User: A phenylalanine on a helix near the C-terminus marks this site on an IPExxxVDY family protein from a Bacteroidales bacterium.

The target is: MAASKKQILKDEPTEFKLLAIASSLSISQMAWNINRACTFSLSHNTELEDILGFPSFTDRQTYAGRVITLIGNKVTGKVLHAKLSNIDFLMEISGNTDEQFIADTLKQLKTINGIQVITQVQPSFLKLKEPYCVE

The starting nanobody is: QVQLQESGGGLVQAGGSLRLSCAASGSSISDRGMGWYRQAPGKQRELLASIFSGGIIIYADSVKDRFTISRDNAKNTVYLQINSLKPEDTAVYYCNSHDLFSGPGTEQYWGQGTQVTVSS

The predicted pose of the binder on its target:
Amino acid sequence: MAASKKQILKDEPTEFKLLAIASSLSISQMAWNINRACTFSLSHNTELEDILGFPSFTDRQTYAGRVITLIGNKVTGKVLHAKLSNIDFLMEISGNTDEQFIADTLKQLKTINGIQVITQVQPSFLKLKEPYCVE
Amino acid sequence: QVQLQESGGGLVQAGGSLRLSCAASGSSISDRGMGWYRQAPGKQRELLASIFSGGIIIYADSVKDRFTISRDNAKNTVYLQINSLKPEDTAVYYCNSHDLFSGPGTEQYWGQGTQVTVSS
């Protein structure tokens, strides 16, 4: 029998990063838990929500040159990204970021109760050329 | 530590079907993410489908209507049903196992792969 190969997942070189999150928490509960676990300052982004039509929270304050955005993937009657129809939230990290920041953030997110799945998704998988939120 | 063994590949005519199996050992897959990838000669390995605990499934657009991923936790096995096969589907198919929380710095495990060859 051929043996399995172990590998450590590496971050891909892109302008922004996306995490797909499956959870039954509401977006307000998710934002609160992320702020507590990661020491972020996510707050409701009414401008982005009005443009997209989906619940949106953004942190522009915690890190210079880096923006964290949490977006609900589903509302009644529509889904933002149909390829991710089983996914409830996207977390976008744009601006100045690196592999270590994403790895550290993932470790912190693992401490949150109520998250079933977090997986990194390449922006190209969703045909996204630019982040939803920039500095 | 998870060990993965793919099976069910082979030669098939265009329009045919195959069911690939990925038997896991060493630990349970019930609390892991499992995926199927393929790699054709000279091409990069591409994700086809992922299945997580709780029935959460992600499919690549290229295979969404033709491929079906499923898991049987009691048998510690993941399956990929591949229908309406085309010569372009010829590749080595790999099973992958990873944490439910996956991203940079997380461990993943790969099987050795099973060859699927689709003749016209």

How are replacements in the binder judged?

Expert: Each candidate is compared with the reference, the best design so far. All structures and binding outcomes are computed, with no experiment behind them. Numbering is sequential along each chain, not by an antibody scheme.

User: In CDR3, Glu107 touches target Ile8 and forms a salt bridge with target Lys6. Does p.Glu107Tyr reduce affinity?

Expert: Yes, predicted affinity falls sharply. No reliable binding arrangement emerges, possibly because the charge pairing is gone.

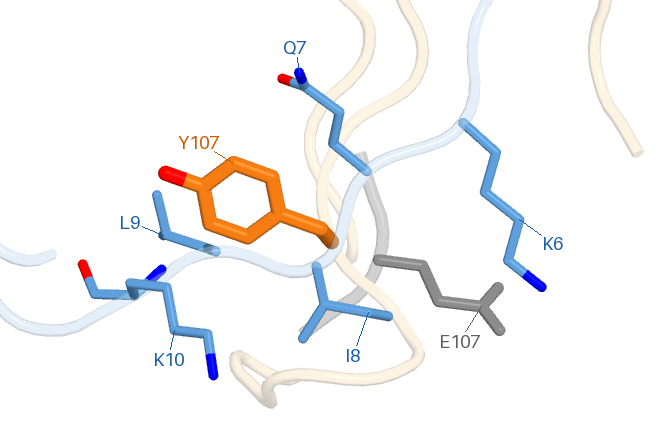
Here p.Glu107Tyr appears near target Lys6 and Ile8, with the old side chain gray, the new one orange and target residues blue. Throughout, dashed lines are the polar contacts of just the one model drawn; the description keeps to bonds found in a majority of the models.

User: In CDR3, Thr106 pairs its backbone with target Leu9. Can p.Thr106Tyr be regarded as beneficial?

Expert: No, it is predicted to be very detrimental, leaving no credible complex. Threonine's beta-branching may favor the extended backbone this pairing needs.

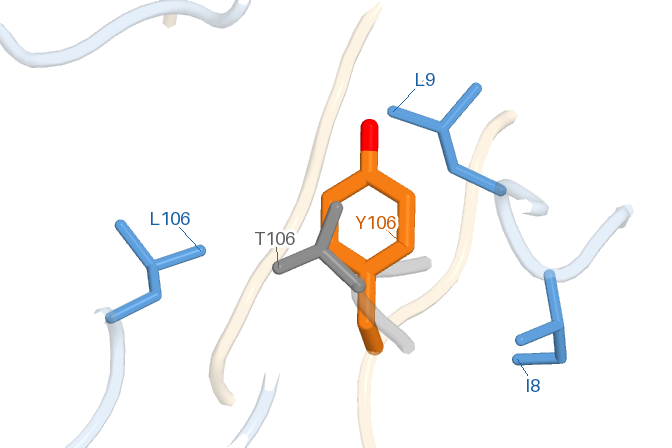
This shows p.Thr106Tyr near target Ile8 and Leu9.

User: In CDR2, Phe52 rests against target Val117 and Thr119. With p.Phe52Leu, would binding suffer?

Expert: Yes, modelled binding suffers badly, and the binder's placement becomes uncertain. Leucine probably cannot cover this strand as the flat ring does.

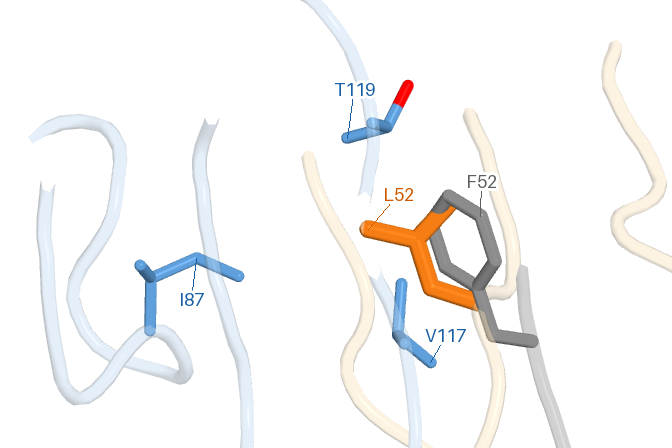
Target Val117 and Thr119 appear beside p.Phe52Leu.

User: In CDR3, Phe101 nestles against target Lys110, Ile115 and Ile118. Is binding stronger or weaker with p.Phe101Met?

Expert: Much weaker, as computed, with no convincing fit. Methionine is also hydrophobic, so the ring's shape and rigidity likely matter.

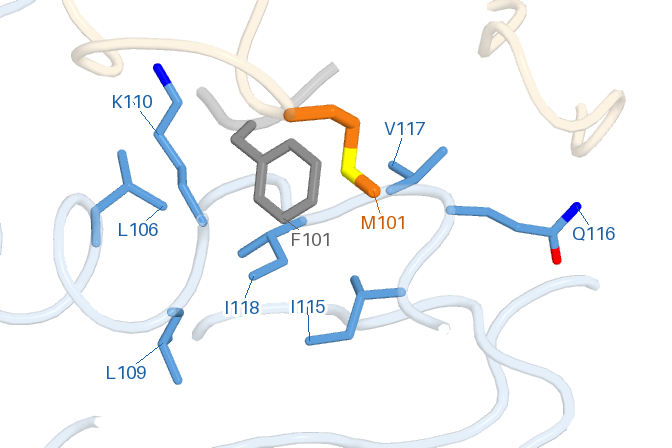
This shows p.Phe101Met with target Lys110, Ile115 and Ile118.

User: Consider p.Thr106Arg, again opposite target Leu9. Does it raise, lower or preserve binding?

Expert: It greatly lowers predicted binding, and no dependable pose results. Arginine, like tyrosine, lacks the beta-branching that may steady this stretch.

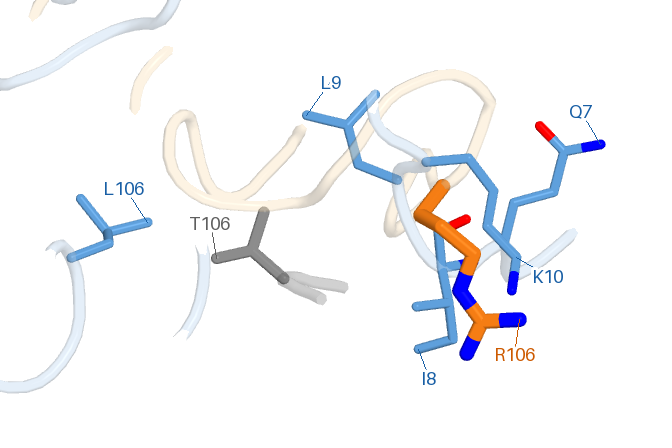
Target Ile8, Leu9 and Lys10 accompany p.Thr106Arg.

User: In CDR3, Leu100 and Ser102 pair backbones with target Ile118, and the serine also bonds to target Thr119 and Gln120. Does p.Leu100Arg/p.Ser102Tyr reduce affinity?

Expert: No, predicted affinity increases, making this the reference. Backbone pairing persists, Arg100 adds hydrogen bonds to the backbone of target Ile115 and Gln116, and Tyr102 lies against target Thr119. Either might outweigh losses elsewhere, including binder Leu4's bond to target Ser4.

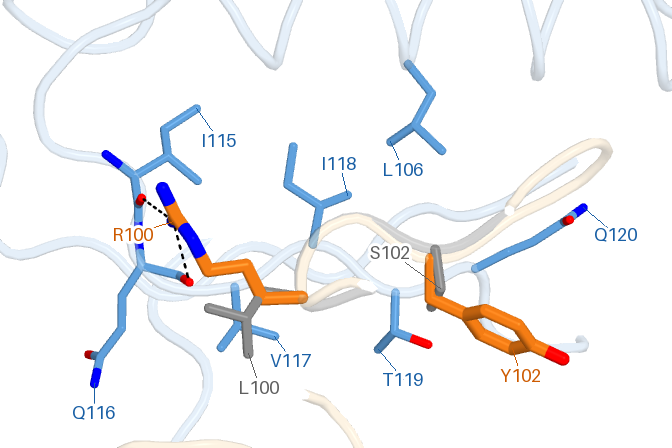
This shows p.Leu100Arg/p.Ser102Tyr along target Ile115 to Gln120.

User: Binder Tyr102 now covers target Thr119. Is reverting it alone, p.Tyr102Ser, beneficial?

Expert: No, it is detrimental in the prediction. Serine keeps the backbone pairing and regains its bond to target Thr119, suggesting that tyrosine's packing is worth more.

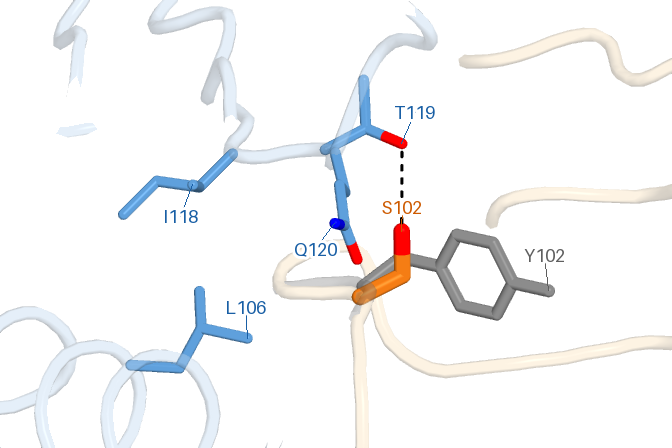
Target Ile118, Thr119 and Gln120 appear beside p.Tyr102Ser.

User: If p.Tyr102Lys replaced that same ring over target Thr119, would binding suffer?

Expert: Yes, severely, by the prediction, which yields no trustworthy complex. A flexible, charged chain is probably a poor substitute for aromatic packing.

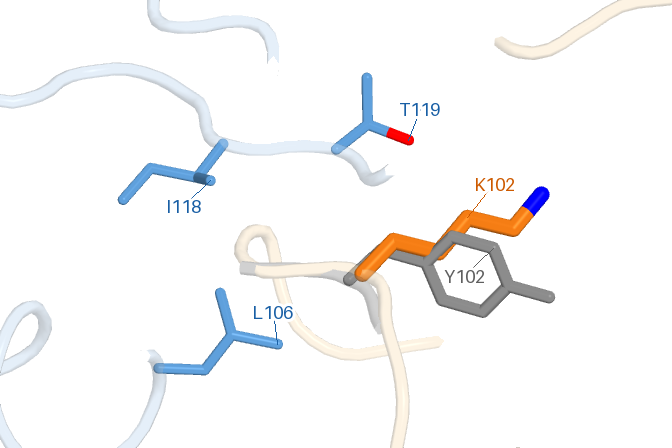
This shows p.Tyr102Lys near target Ile118 and Thr119.

User: In CDR2, Ile58 contacts target Leu84 and Phe125. Is binding stronger or weaker with p.Ile58Leu?

Expert: Stronger, as modelled, and this candidate becomes the reference. Leu58 retains packing only with target Leu84, so the contacts do not explain the gain.

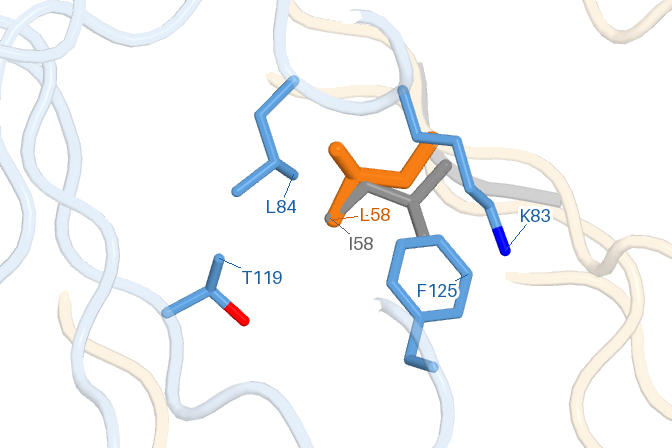
Target Leu84 and Phe125 accompany p.Ile58Leu.

User: In CDR2, Ile56 touches target Asn86 and Val117, while binder Arg100 bonds to target Ile115, Gln116 and Ile118. Does p.Ile56Thr/p.Arg100Leu raise, lower or preserve binding?

Expert: It lowers computed binding steeply. Thr56 loses target Val117, and Leu100 keeps only the backbone pairing with target Ile118. Either loss could be responsible.

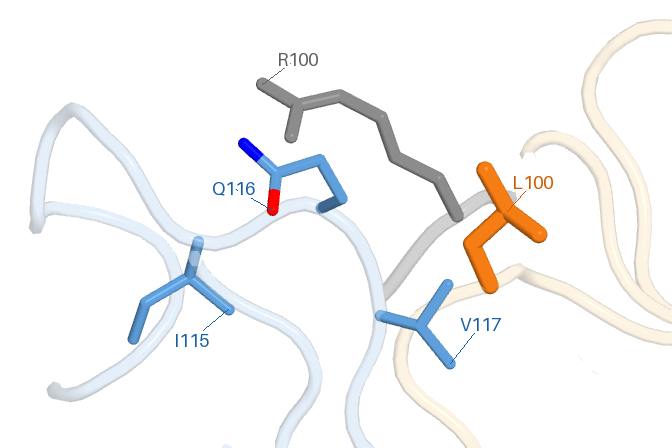
This shows p.Arg100Leu beside target Ile115, Gln116 and Val117.

User: Binder Phe52 covers target Val117 and Thr119, and binder Arg100 bonds to the nearby target backbone. Does p.Phe52Tyr/p.Arg100Gly reduce affinity?

Expert: Yes, expected affinity drops greatly, with no reliable pose. The added hydroxyl may fit poorly, or glycine may loosen the loop while removing arginine's bonds; this candidate cannot separate them.

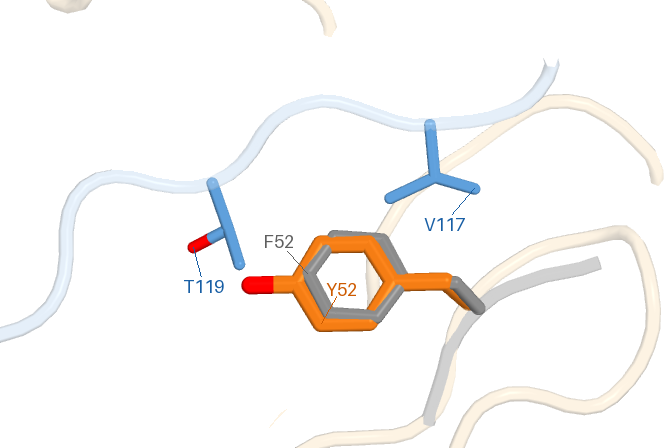
Target Val117 and Thr119 appear with p.Phe52Tyr.

User: In CDR2, Tyr59 only grazes target Lys83 and Phe125. Can p.Tyr59Gly be regarded as beneficial?

Expert: Yes, the predicted benefit is large, giving a new reference. The binder shifts, and Gly59 pairs backbones with target Lys83. Binder Leu47, Ile57 and Leu58 gain contacts with target Phe125, Asn86 and Ile87, respectively, although binder Asp61 loses its salt bridges to target Lys83 and Lys127. Removing the ring probably lets the backbones approach.

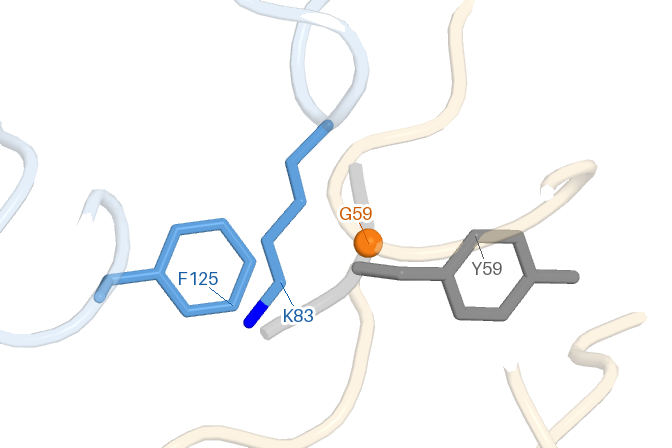
This shows p.Tyr59Gly near target Lys83 and Phe125.

User: Binder Thr106 still pairs with target Leu9. With p.Thr106Asp, would binding suffer?

Expert: Yes, modelled binding suffers. Asp106 loses that pairing and merely brushes target Leu106, while binder Tyr102 loses its packing against target Thr119. Aspartate's low strand preference may be why.

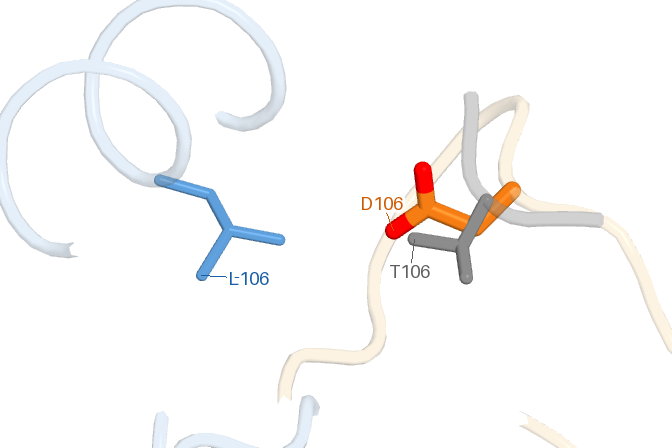
Target Leu106 appears beside the binder's p.Thr106Asp.

User: In CDR3, Pro104 sits against target Asp11, Glu99, Ile102 and Gln120. Is binding stronger or weaker with p.Pro104Ser?

Expert: Far weaker, as predicted. Serine forms hydrogen bonds with target Asp11, Glu99 and Gln120, but binder Leu58 loses target Phe125. Proline's rigidity may be worth more than those bonds.

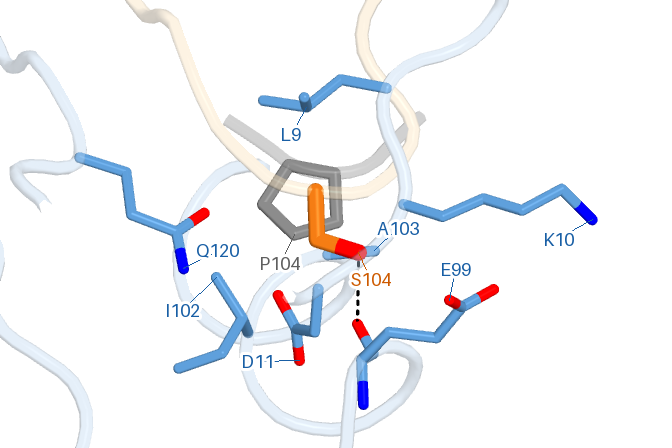
This shows p.Pro104Ser among target Asp11, Glu99, Ile102 and Gln120.

User: Consider p.Gly59Asp, where the glycine pairs with target Lys83. Does it raise, lower or preserve binding?

Expert: It lowers predicted binding. The pose shifts, breaking backbone bonds to target Lys83 and Asn86, though binder Asp61's salt bridges return. As with tyrosine, a side chain here seems to obstruct close approach.

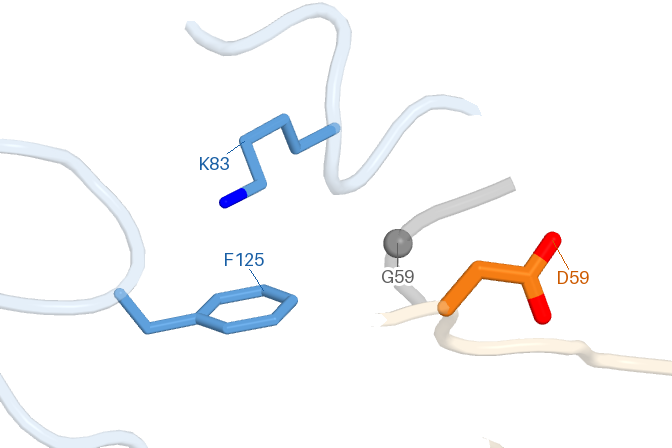
Target Lys83 and Phe125 accompany p.Gly59Asp.

User: Binder Leu58 now meets target Leu84, Ile87, Thr119 and Phe125. Does p.Leu58Ser reduce affinity?

Expert: Yes, computed affinity falls sharply. Serine just skims target Phe125, and binder Phe52 and Ile56 also lose some packing. It is probably too small and polar for this largely hydrophobic patch.

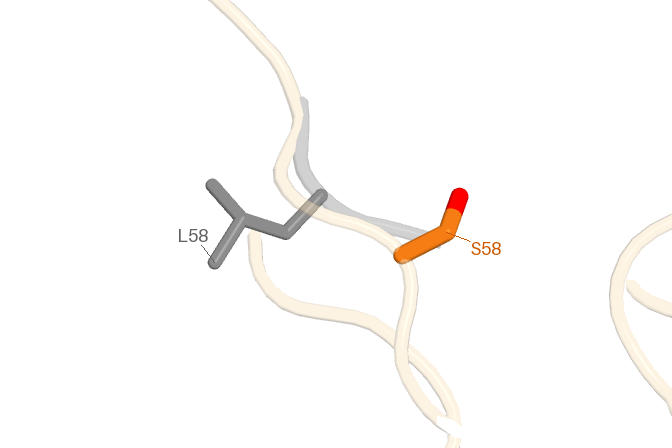
This shows p.Leu58Ser, with no target residue close enough to draw.

User: Can p.Leu58Phe, replacing the leucine on that same patch, be regarded as beneficial?

Expert: No, it is predicted to be strongly detrimental. Phenylalanine touches the same residues, but binder Ile57 and Gly59 lose their backbone bonds to target Asn86 and Lys83. Its bulk likely props the chains apart.

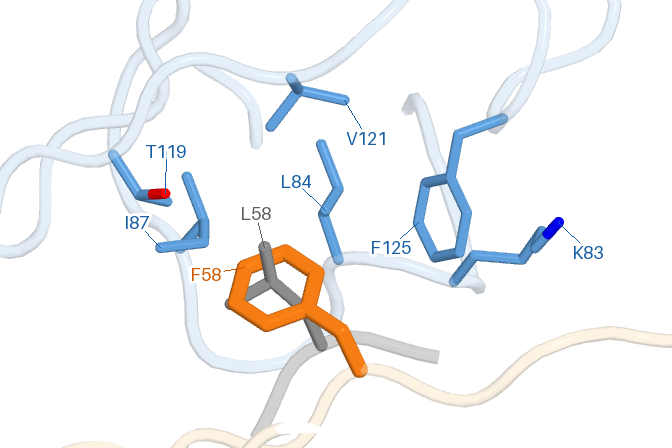
Target Leu84, Ile87, Thr119 and Phe125 appear around p.Leu58Phe.

User: Which design is best overall?

Expert: The one carrying p.Ile58Leu/p.Tyr59Gly/p.Leu100Arg/p.Ser102Tyr, which is predicted to bind far better than the start.

Its sequence is: QVQLQESGGGLVQAGGSLRLSCAASGSSISDRGMGWYRQAPGKQRELLASIFSGGIILGADSVKDRFTISRDNAKNTVYLQINSLKPEDTAVYYCNSHDRFYGPGTEQYWGQGTQVTVSS

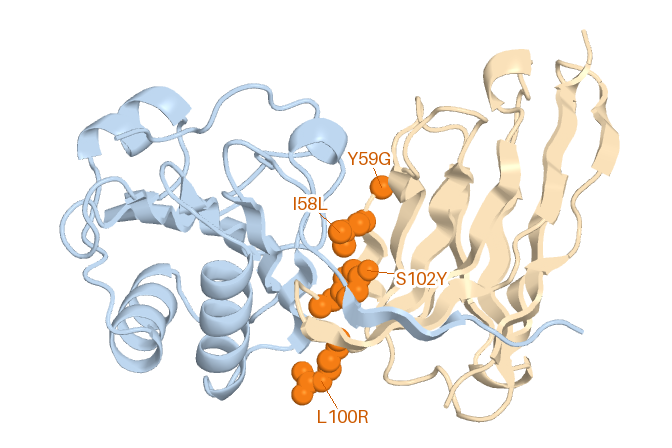
The whole complex shows the target in pale blue, the binder in pale orange and the changed side chains as orange spheres.

User: What does this target want from a binder?

Expert: The predictions favor backbone pairing supported by well-fitted side chains. CDR3 pairs with target Ile118 and Gln120 and, together with framework Trp110, with the target strand from Lys5 to Leu9. Here the preferred binder residues are aromatic Phe101 and Tyr102, rigid Pro104, beta-branched Thr106 and acidic Glu107. Binder Arg100 adds bonds to the target backbone, though its own contribution is never isolated.

In CDR2, they favor aromatic Phe52 and perhaps hydrophobic Ile56 against target Val117, medium-sized Leu58 by target Leu84 and Phe125, and no side chain at position 59. They disfavor swapping the packed rings for flexible chains, underfilling or overfilling the hydrophobic patch, and gaining salt bridges or polar contacts at the cost of backbone pairing or loop rigidity.